The target was the DUF6906 domain-containing protein from Bacillus infantis.

Target sequence: MSEEKKKRNKSEFPRWIELTYYDEKTGGILKYTGSAGDPNALFNLFDRLNLRKADVVQIFSNEHLIGEEEKNKLFDWVDKKRREKAEQMKNGKSPSRKQKEALQQANLDPAKHLIVKNLTKELHVINIETQRVAVIPA

Starting antibody Fv, with its heavy and light chains each numbered sequentially: VH: EVQLVESGGGLVQPGGSLRLSCAASGFTFSSYRMHWVRQAPGKGLEWVGAIKPDDGTTNYADSVKGRFTISADTSKNTAYLQMNSLRAEDTAVYYCARQTKGGIGRRFDYWGQGTLVTVSS VL: DIQMTQSPSSLSASVGDRVTITCRASQVIFKALAWYQQKPGKAPKLLIYAADKLESGVPSRFSGSGSGTDFTLTISSLQPEDFATYYCQQAYSPVRTFGQGTKVEIK

In silico complex, binder last:
């Protein structure tokens, strides 16, 4: 039986992302290409580019064009994650001695991070300078 | 009501200088890109340049680079076009225009009435 | 710079005629195109943005179409107030450019 190479599912990670978008800083349309290994990486990409739904011309995910309904759901999720990040910056806690050690073992600067969740097997931390969220072993 | 009012046009000799103003009212001036567009007598529209007032970022048409400078004073809600080394071909009505917010559909929704610059000996 | 080429440069038409004006970009601009109307002694007036979206307050006889490099403005039934010059403008680049204009004259 002949085999054709199958594209990855458009929602499957890692995701290859091609964005055509309006960049407010330059005032023009730019193209970005890259990959996101997981949902946090995908959020960080959109947050770093400061993307709003209205600024996006088109998105390809794993070579599939993202339709309007899926684009709406994606940006609802992005907006939810933005609100969660704002809450975490407001309510995050300084790391304890053991949590500082966990941060150091993950190659993260303890002086630049707040603890936003302290779970049995993992810590959720946010960098106060970049506002990026990471999950590290507890 | 959004209003844009250009001023500062007039007669100037070749090699001279002139500064145009675009006074804005009725909107949050600092959040909108402002554009200068000119039209020589009997000719079409020519984009001159733009400024993002909140950070001062500018862009210029090649025909005016090095001679024209766009600036903005957000405390006065005013954009400026400083024109140096003027040439006969700079003779035109100069409009300012506001760019809308939004994505790919950004457009010039409000225009001033224009101010005439004549460069002649 | 992105060059915008309009066709025709001028046309004569009668009230009630269907008028079509074309605009071609020198590179792909997706739908980043606007159409403006200008009457003598007046500032330009926005008609169409994002290639095919009608600006608020513009009569529905105006429509736009196209994507990529080729764009069209259509006036479905020309009215006396539509005799004017029409310009396309690309909104893709920070360096904006207009087409050379199309003058629509009464026959």
């Amino acid at each position: 039986m002949s085999e054709e190479k199958k594209k990855r599912n458009k929602s499957e990670f890692p995701r290859w992302i091609e964005l055509t978008y309006y960049d407010e800083k330059t005032g023009g349309i730019l193209k970005y290409t890259g990959s996101a290994g997981d949902p946090n990486a995908l959020f960080n990409l959109f947050d770093r580019l400061n993307l709003r739904k209205a600024d996006v011309v088109q998105i390809f995910s794993n070579e599939h064009l993202i339709g309007e309904e899926e684009k709406n759901k994606l940006f609802d999720w992005v907006d939810k994650k933005r609100r969660e990040k704002a809450e975490q910056m407001k309510n995050g806690k300084s790391p304890s001695r053991k949590q500082k050690e966990a941060l150091q073992q993950a190659n993260l600067d303890p002086a630049k991070h707040l603890i936003v969740k302290n779970l049995t097997k993992e810590l959720h931390v946010i960098n106060i300078e970049t506002q990026r969220v990471a999950v590290i072993p507890a | 009501e959004v209003q844009l009012v250009e001023s500062g046009g007039g007669l100037v000799q070749p090699g001279g200088s002139l500064r145009l103003s675009c006074a804005a009212s009725g909107f949050t001036f600092s959040s909108y890109r402002m554009h200068w567009v000119r039209q020589a007598p009997g000719k079409g529209l020519e984009w001159v340049g733009a400024i993002k007032p909140d950070d001062g970022t500018t862009n210029y048409a090649d025909s005016v680079k090095g001679r024209f400078t766009i600036s903005a004073d957000t405390s006065k809600n005013t954009a400026y076009l400083q024109m140096n080394s003027l040439r006969a071909e700079d003779t035109a009505v100069y409009y300012c225009a506001r760019q809308t917010k939004g994505g790919i559909g950004r457009r010039f929704d409000y225009w001033g009435q224009g101010t005439l610059v004549t460069v002649s000996s | 710079d992105i060059q915008m080429t309009q066709s025709p440069s001028s046309l004569s038409a009668s009230v009630g005629d269907r008028v079509t004006i074309t605009c071609r970009a020198s590179q792909v601009i997706f739908k980043a195109l606007a159409w403006y109307q200008q009457k003598p002694g007046k500032a330009p007036k926005l008609l169409i943005y994002a290639a095919d979206k009608l600006e608020s307050g513009v009569p529905s006889r105006f429509s736009g179409s196209g994507s990529g490099t080729d764009f069209t403005l259509t006036i479905s039934s020309l009215q006396p107030e539509d005799f004017a010059t029409y310009y396309c403008q690309q909104a893709y680049s920070p360096v904006r450019t207009f087409g050379q204009g199309t003058k629509v004259e009464i026959k």

All structures and shifts in binding described here were predicted by computation, and none was measured.

## Step 1: light F30Y and P94Q

The first step combined light F30Y in CDR-L1 with light P94Q in CDR-L3. Light Phe30 had rested against target Thr20 and Val57, and light Pro94 against the target's Thr26, Gly27 and Gly28. The pair was expected to reduce affinity greatly, leaving the starting design as the incumbent. No reliable bound structure emerged. Both changes added size and polarity at packing sites, so either could have been responsible.

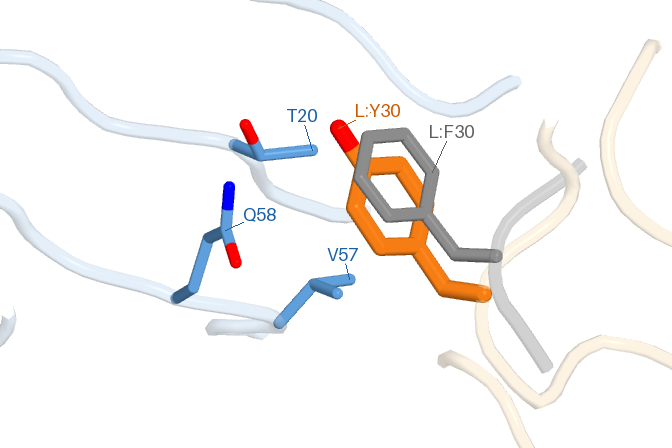
Light F30Y near target Thr20, Val57 and Gln58, with the old side chain in gray, the new one in orange and target residues in blue. Throughout, dashed lines are the polar contacts of just the one model drawn; some don't hold up in repeat predictions, and the text doesn't count them.

## Step 2: heavy G103I and light Y92N

Heavy G103I in CDR-H3 was paired with light Y92N. Heavy Gly103 had grazed target Tyr22, Ala54 and Asp55, while light Tyr92 had both packed against target Ile29 and shared a backbone hydrogen bond with it. A large reduction in affinity was expected, and the pair was discarded. The variant could not be placed with confidence. Isoleucine may have crowded the glycine site, or asparagine may have offered target Ile29 too little nonpolar surface.

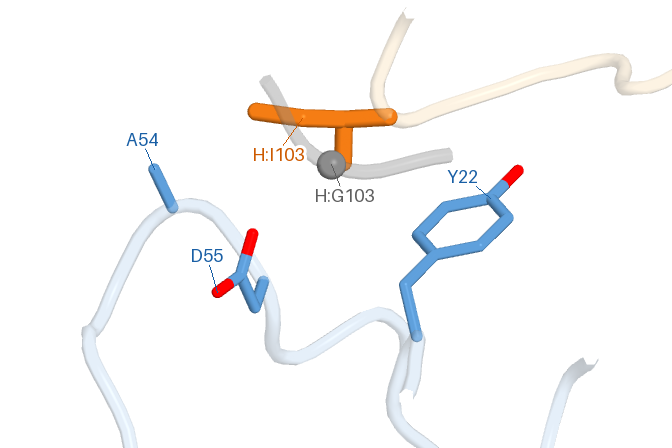
Heavy G103I beside target Tyr22, Ala54 and Asp55.

## Step 3: heavy K52H and light Y92V

Heavy K52H replaced a CDR-H2 lysine lying against target Glu24, and light Y92V replaced the tyrosine on target Ile29. Together they were expected to reduce affinity, so the incumbent stayed. The new contacts were uncertain. Histidine is shorter than lysine and mostly neutral, and valine has less reach than tyrosine, giving two possible causes that this step could not separate.

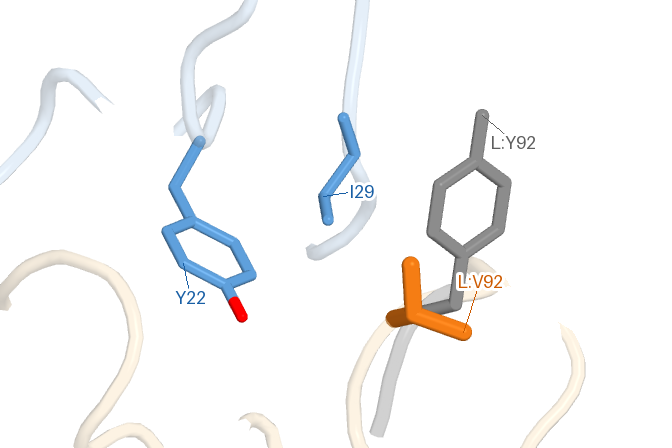
Light Y92V with target Tyr22 and Ile29.

## Step 4: heavy R33M and light P94G

This step introduced heavy R33M in CDR-H1 and light P94G. Heavy Arg33 had formed hydrogen bonds to target Tyr22 and to the backbone of target Glu24 and Lys25; light Pro94 had covered target Thr26 through Gly28. The combination was expected to reduce affinity sharply and was dropped. The complex was too uncertain to inspect. Methionine could not supply arginine's hydrogen bonds, although glycine may also have loosened CDR-L3.

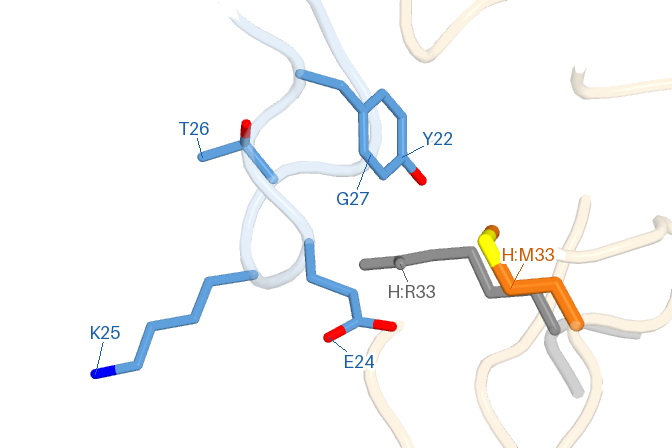
Heavy R33M with target Tyr22 and the stretch from Glu24 to Gly27.

## Step 5: heavy R33K

Heavy R33K alone preserved the positive charge of the residue bonded to target Tyr22, Glu24 and Lys25. The expected reduction in affinity was large, and arginine was retained. No dependable binding geometry was found. Charge alone appeared insufficient, probably because arginine's flat guanidinium group can bridge separate acceptors in a way that lysine's single amine cannot.

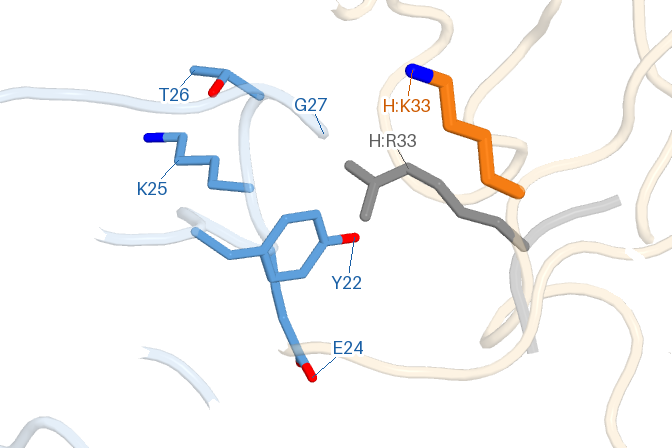
Heavy R33K beside target Tyr22, Glu24, Lys25, Thr26 and Gly27.

## Step 6: heavy Q99L

Heavy Q99L exchanged a CDR-H3 glutamine, hydrogen-bonded to target Tyr22, for a nonpolar residue. Affinity was expected to stay about the same, and the change was not adopted. Heavy Leu99 made no lasting target contact, while heavy Ile104 gained packing against target Ile29. The glutamine's bond was therefore either a minor contribution or one that the new packing could offset.

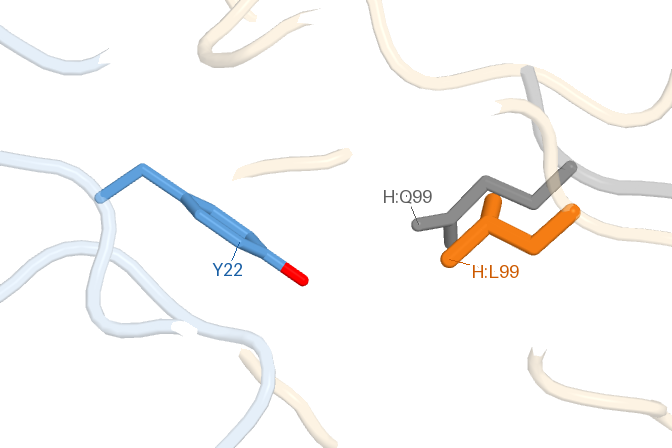
Heavy Q99L with target Tyr22.

## Step 7: light F30V

Light F30V put a small branched side chain in place of the ring that had met target Thr20 and Val57. Predicted affinity was essentially unchanged, so the incumbent kept its phenylalanine. Light Val30 still touched target Val57 but no longer reached Thr20. This suggested that nonpolar contact with the target valine sufficed without an aromatic ring.

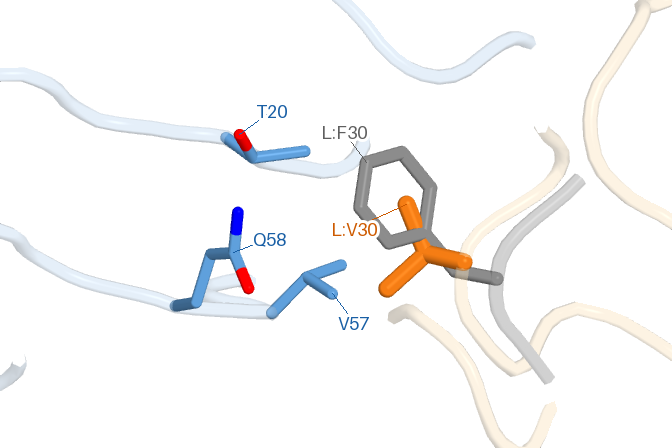
Light F30V near target Thr20, Val57 and Gln58.

## Step 8: heavy K52E

Heavy K52E reversed the charge of the side chain resting on target Glu24. It was expected to reduce affinity greatly and was rejected. Although no trustworthy complex was obtained, repulsion between the two glutamates was the simplest explanation.

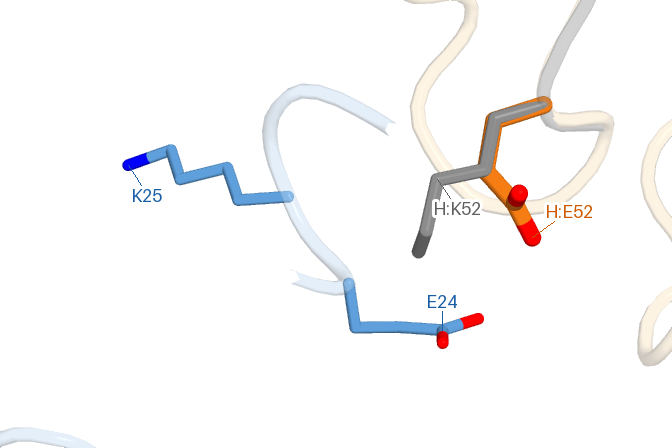
Heavy K52E, overlaid on the earlier design's pose, with target Glu24 and Lys25.

## Step 9: heavy G103M and light F30H

Heavy G103M enlarged the glycine that had brushed target Tyr22, Ala54 and Asp55, and light F30H altered the ring on target Thr20 and Val57. Affinity was expected to fall steeply, and neither change was kept. The binding arrangement remained unresolved. As in step 2, heavy position 103 may have lacked room for a bulky side chain, but a polar histidine beside target Val57 was also a plausible cause.

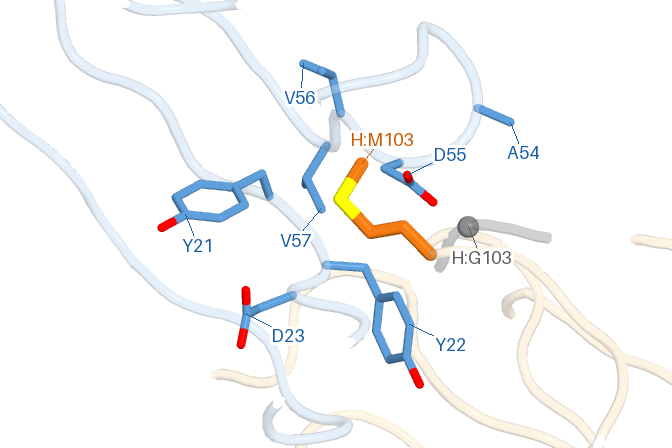
Heavy G103M, overlaid on the earlier design's pose, with target Tyr21 to Asp23 and Ala54 to Val57.

## Step 10: light P94A

Light P94A removed the proline ring that had lain along target Thr26, Gly27 and Gly28. This change was expected to enhance affinity, and the variant became the incumbent. Light Ala94 contacted only target Gly27, so more extensive packing did not explain the gain. A methyl group may have fitted more easily against the target backbone, without the bulk of glutamine or the flexibility of glycine, although those two had been tried only alongside other changes.

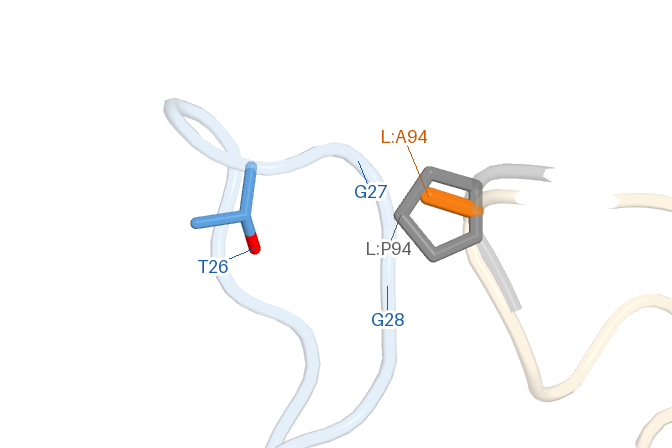
Light P94A beside target Thr26, Gly27 and Gly28.

## Step 11: heavy T100S and light A32L

Heavy T100S and light A32L were added to the new incumbent. Heavy Thr100 had made no consistent target contact, and light Ala32 had only just reached target Ile29. An enhancement in affinity was expected, and both were carried forward.

Light Leu32 now packed against target Ile29, whereas heavy Ser100 still had no stable partner on the target. Elsewhere, heavy Ile104 left target Val57, settled against Asp55 and Val56, and formed a backbone hydrogen bond with target Ala54. Leucine plausibly filled a nonpolar gap, and serine may have let CDR-H3 shift, but neither could be credited alone.

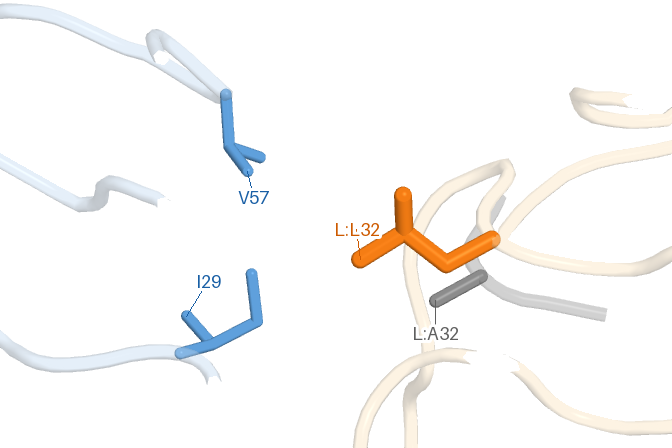
Light A32L with target Ile29 and Val57.

## Step 12: heavy I104L

Heavy I104L moved the branch point of the residue that had bonded to the backbone of target Ala54 and leaned on Asp55 and Val56. It was expected to leave affinity much as it was, and isoleucine stayed. Heavy Leu104 touched target Asp55 and Val57 but lacked the backbone bond, while heavy Lys52 gained contact with target Lys25. The losses and gains appeared to balance.

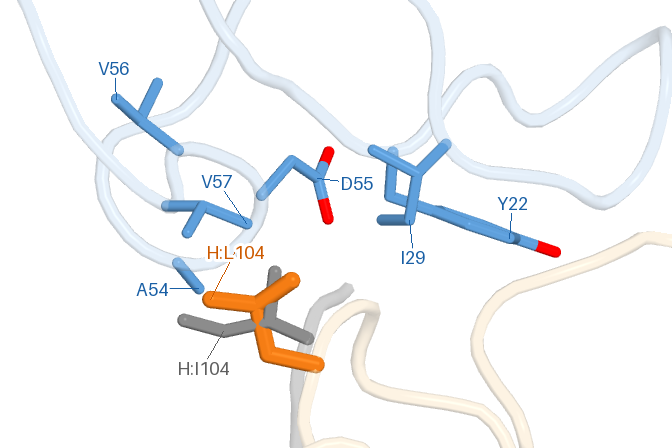
Heavy I104L among target Tyr22, Ile29 and Ala54 to Val57.

## Step 13: light Y92I

Light Y92I replaced the tyrosine that had engaged target Ile29 through both packing and a backbone hydrogen bond. The change was expected to reduce affinity and was set aside. Light Ile92 kept the packing but lost the bond, and a salt bridge gained between heavy Arg33 and target Glu24 evidently did not compensate. Branching close to the main chain, a feature shared with the valine of step 3, may have disturbed the backbone pairing.

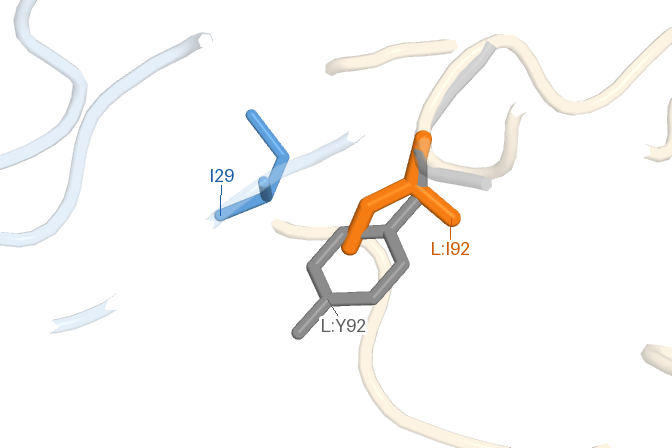
Light Y92I with target Ile29.

## Step 14: heavy Q99E and G105A

Heavy Q99E and heavy G105A both fell within CDR-H3. Heavy Gln99 had hydrogen-bonded to target Tyr22, while heavy Gly105 had no persistent target contact. The pair was expected to enhance affinity and entered the incumbent.

Heavy Glu99 only skimmed target Tyr22, and heavy Ala105 formed no steady contact, but heavy Arg106 gained a hydrogen bond to the backbone of target Gly27. The benefit was therefore probably indirect. Alanine may have stiffened the loop, or glutamate may have helped orient nearby binder arginines; their effects were not separated.

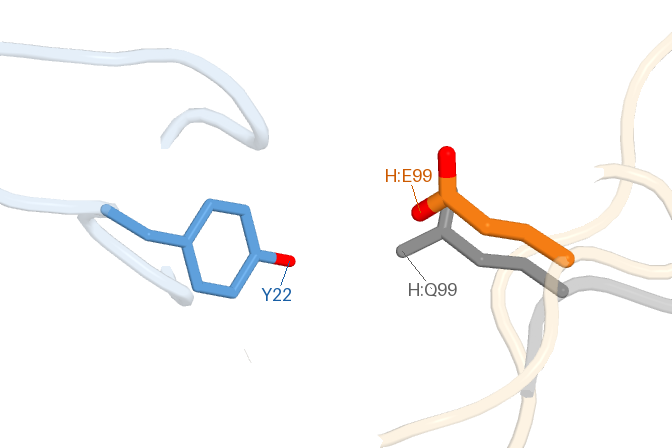
Heavy Q99E beside target Tyr22.

## The resulting design and the target's preferences

The best design had this sequence: VH: EVQLVESGGGLVQPGGSLRLSCAASGFTFSSYRMHWVRQAPGKGLEWVGAIKPDDGTTNYADSVKGRFTISADTSKNTAYLQMNSLRAEDTAVYYCARESKGGIARRFDYWGQGTLVTVSS VL: DIQMTQSPSSLSASVGDRVTITCRASQVIFKLLAWYQQKPGKAPKLLIYAADKLESGVPSRFSGSGSGTDFTLTISSLQPEDFATYYCQQAYSAVRTFGQGTKVEIK

It carried heavy Q99E, T100S and G105A with light A32L and P94A. Together these were expected to enhance affinity greatly over the start, although the interface was predicted with only moderate confidence.

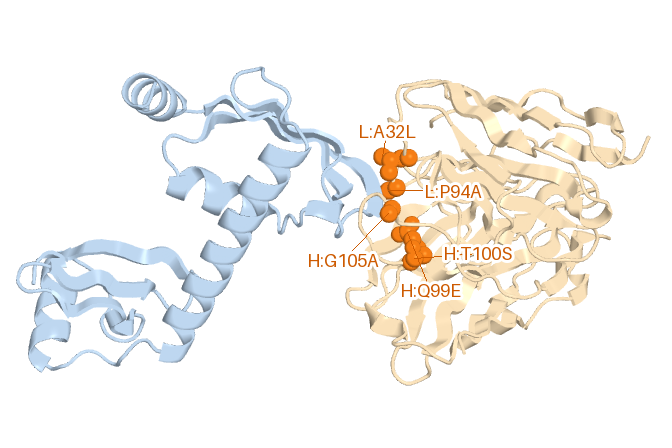
The whole final complex, with the target in pale blue, the binder in pale orange and the side chains that differ from the start as orange spheres.

Around the target segment from Tyr22 to Gly27, the predictions favored long, basic side chains. Heavy Arg33 bonded to the backbone of target Glu24, heavy Lys52 lay against that same residue, and heavy Arg106, which was never varied, engaged target Tyr22 and Gly27. Nonpolar and aromatic residues carried the rest of the interface. Target Ile29 was best served by light Tyr92, with its backbone bond, alongside light Leu32. Near target Val57, light position 30 accepted phenylalanine or valine, and heavy position 104 accepted isoleucine or leucine. Against target Gly27, a small alanine was preferred at light position 94, while heavy position 99 did not need a hydrogen bond to the target.

The predictions argued most directly against lysine at heavy 33, glutamate at heavy 52 and isoleucine at light 92. Bulk at heavy 103, polar rings at light 30, and glutamine or glycine at light 94 also looked best avoided, though that evidence came only from paired changes.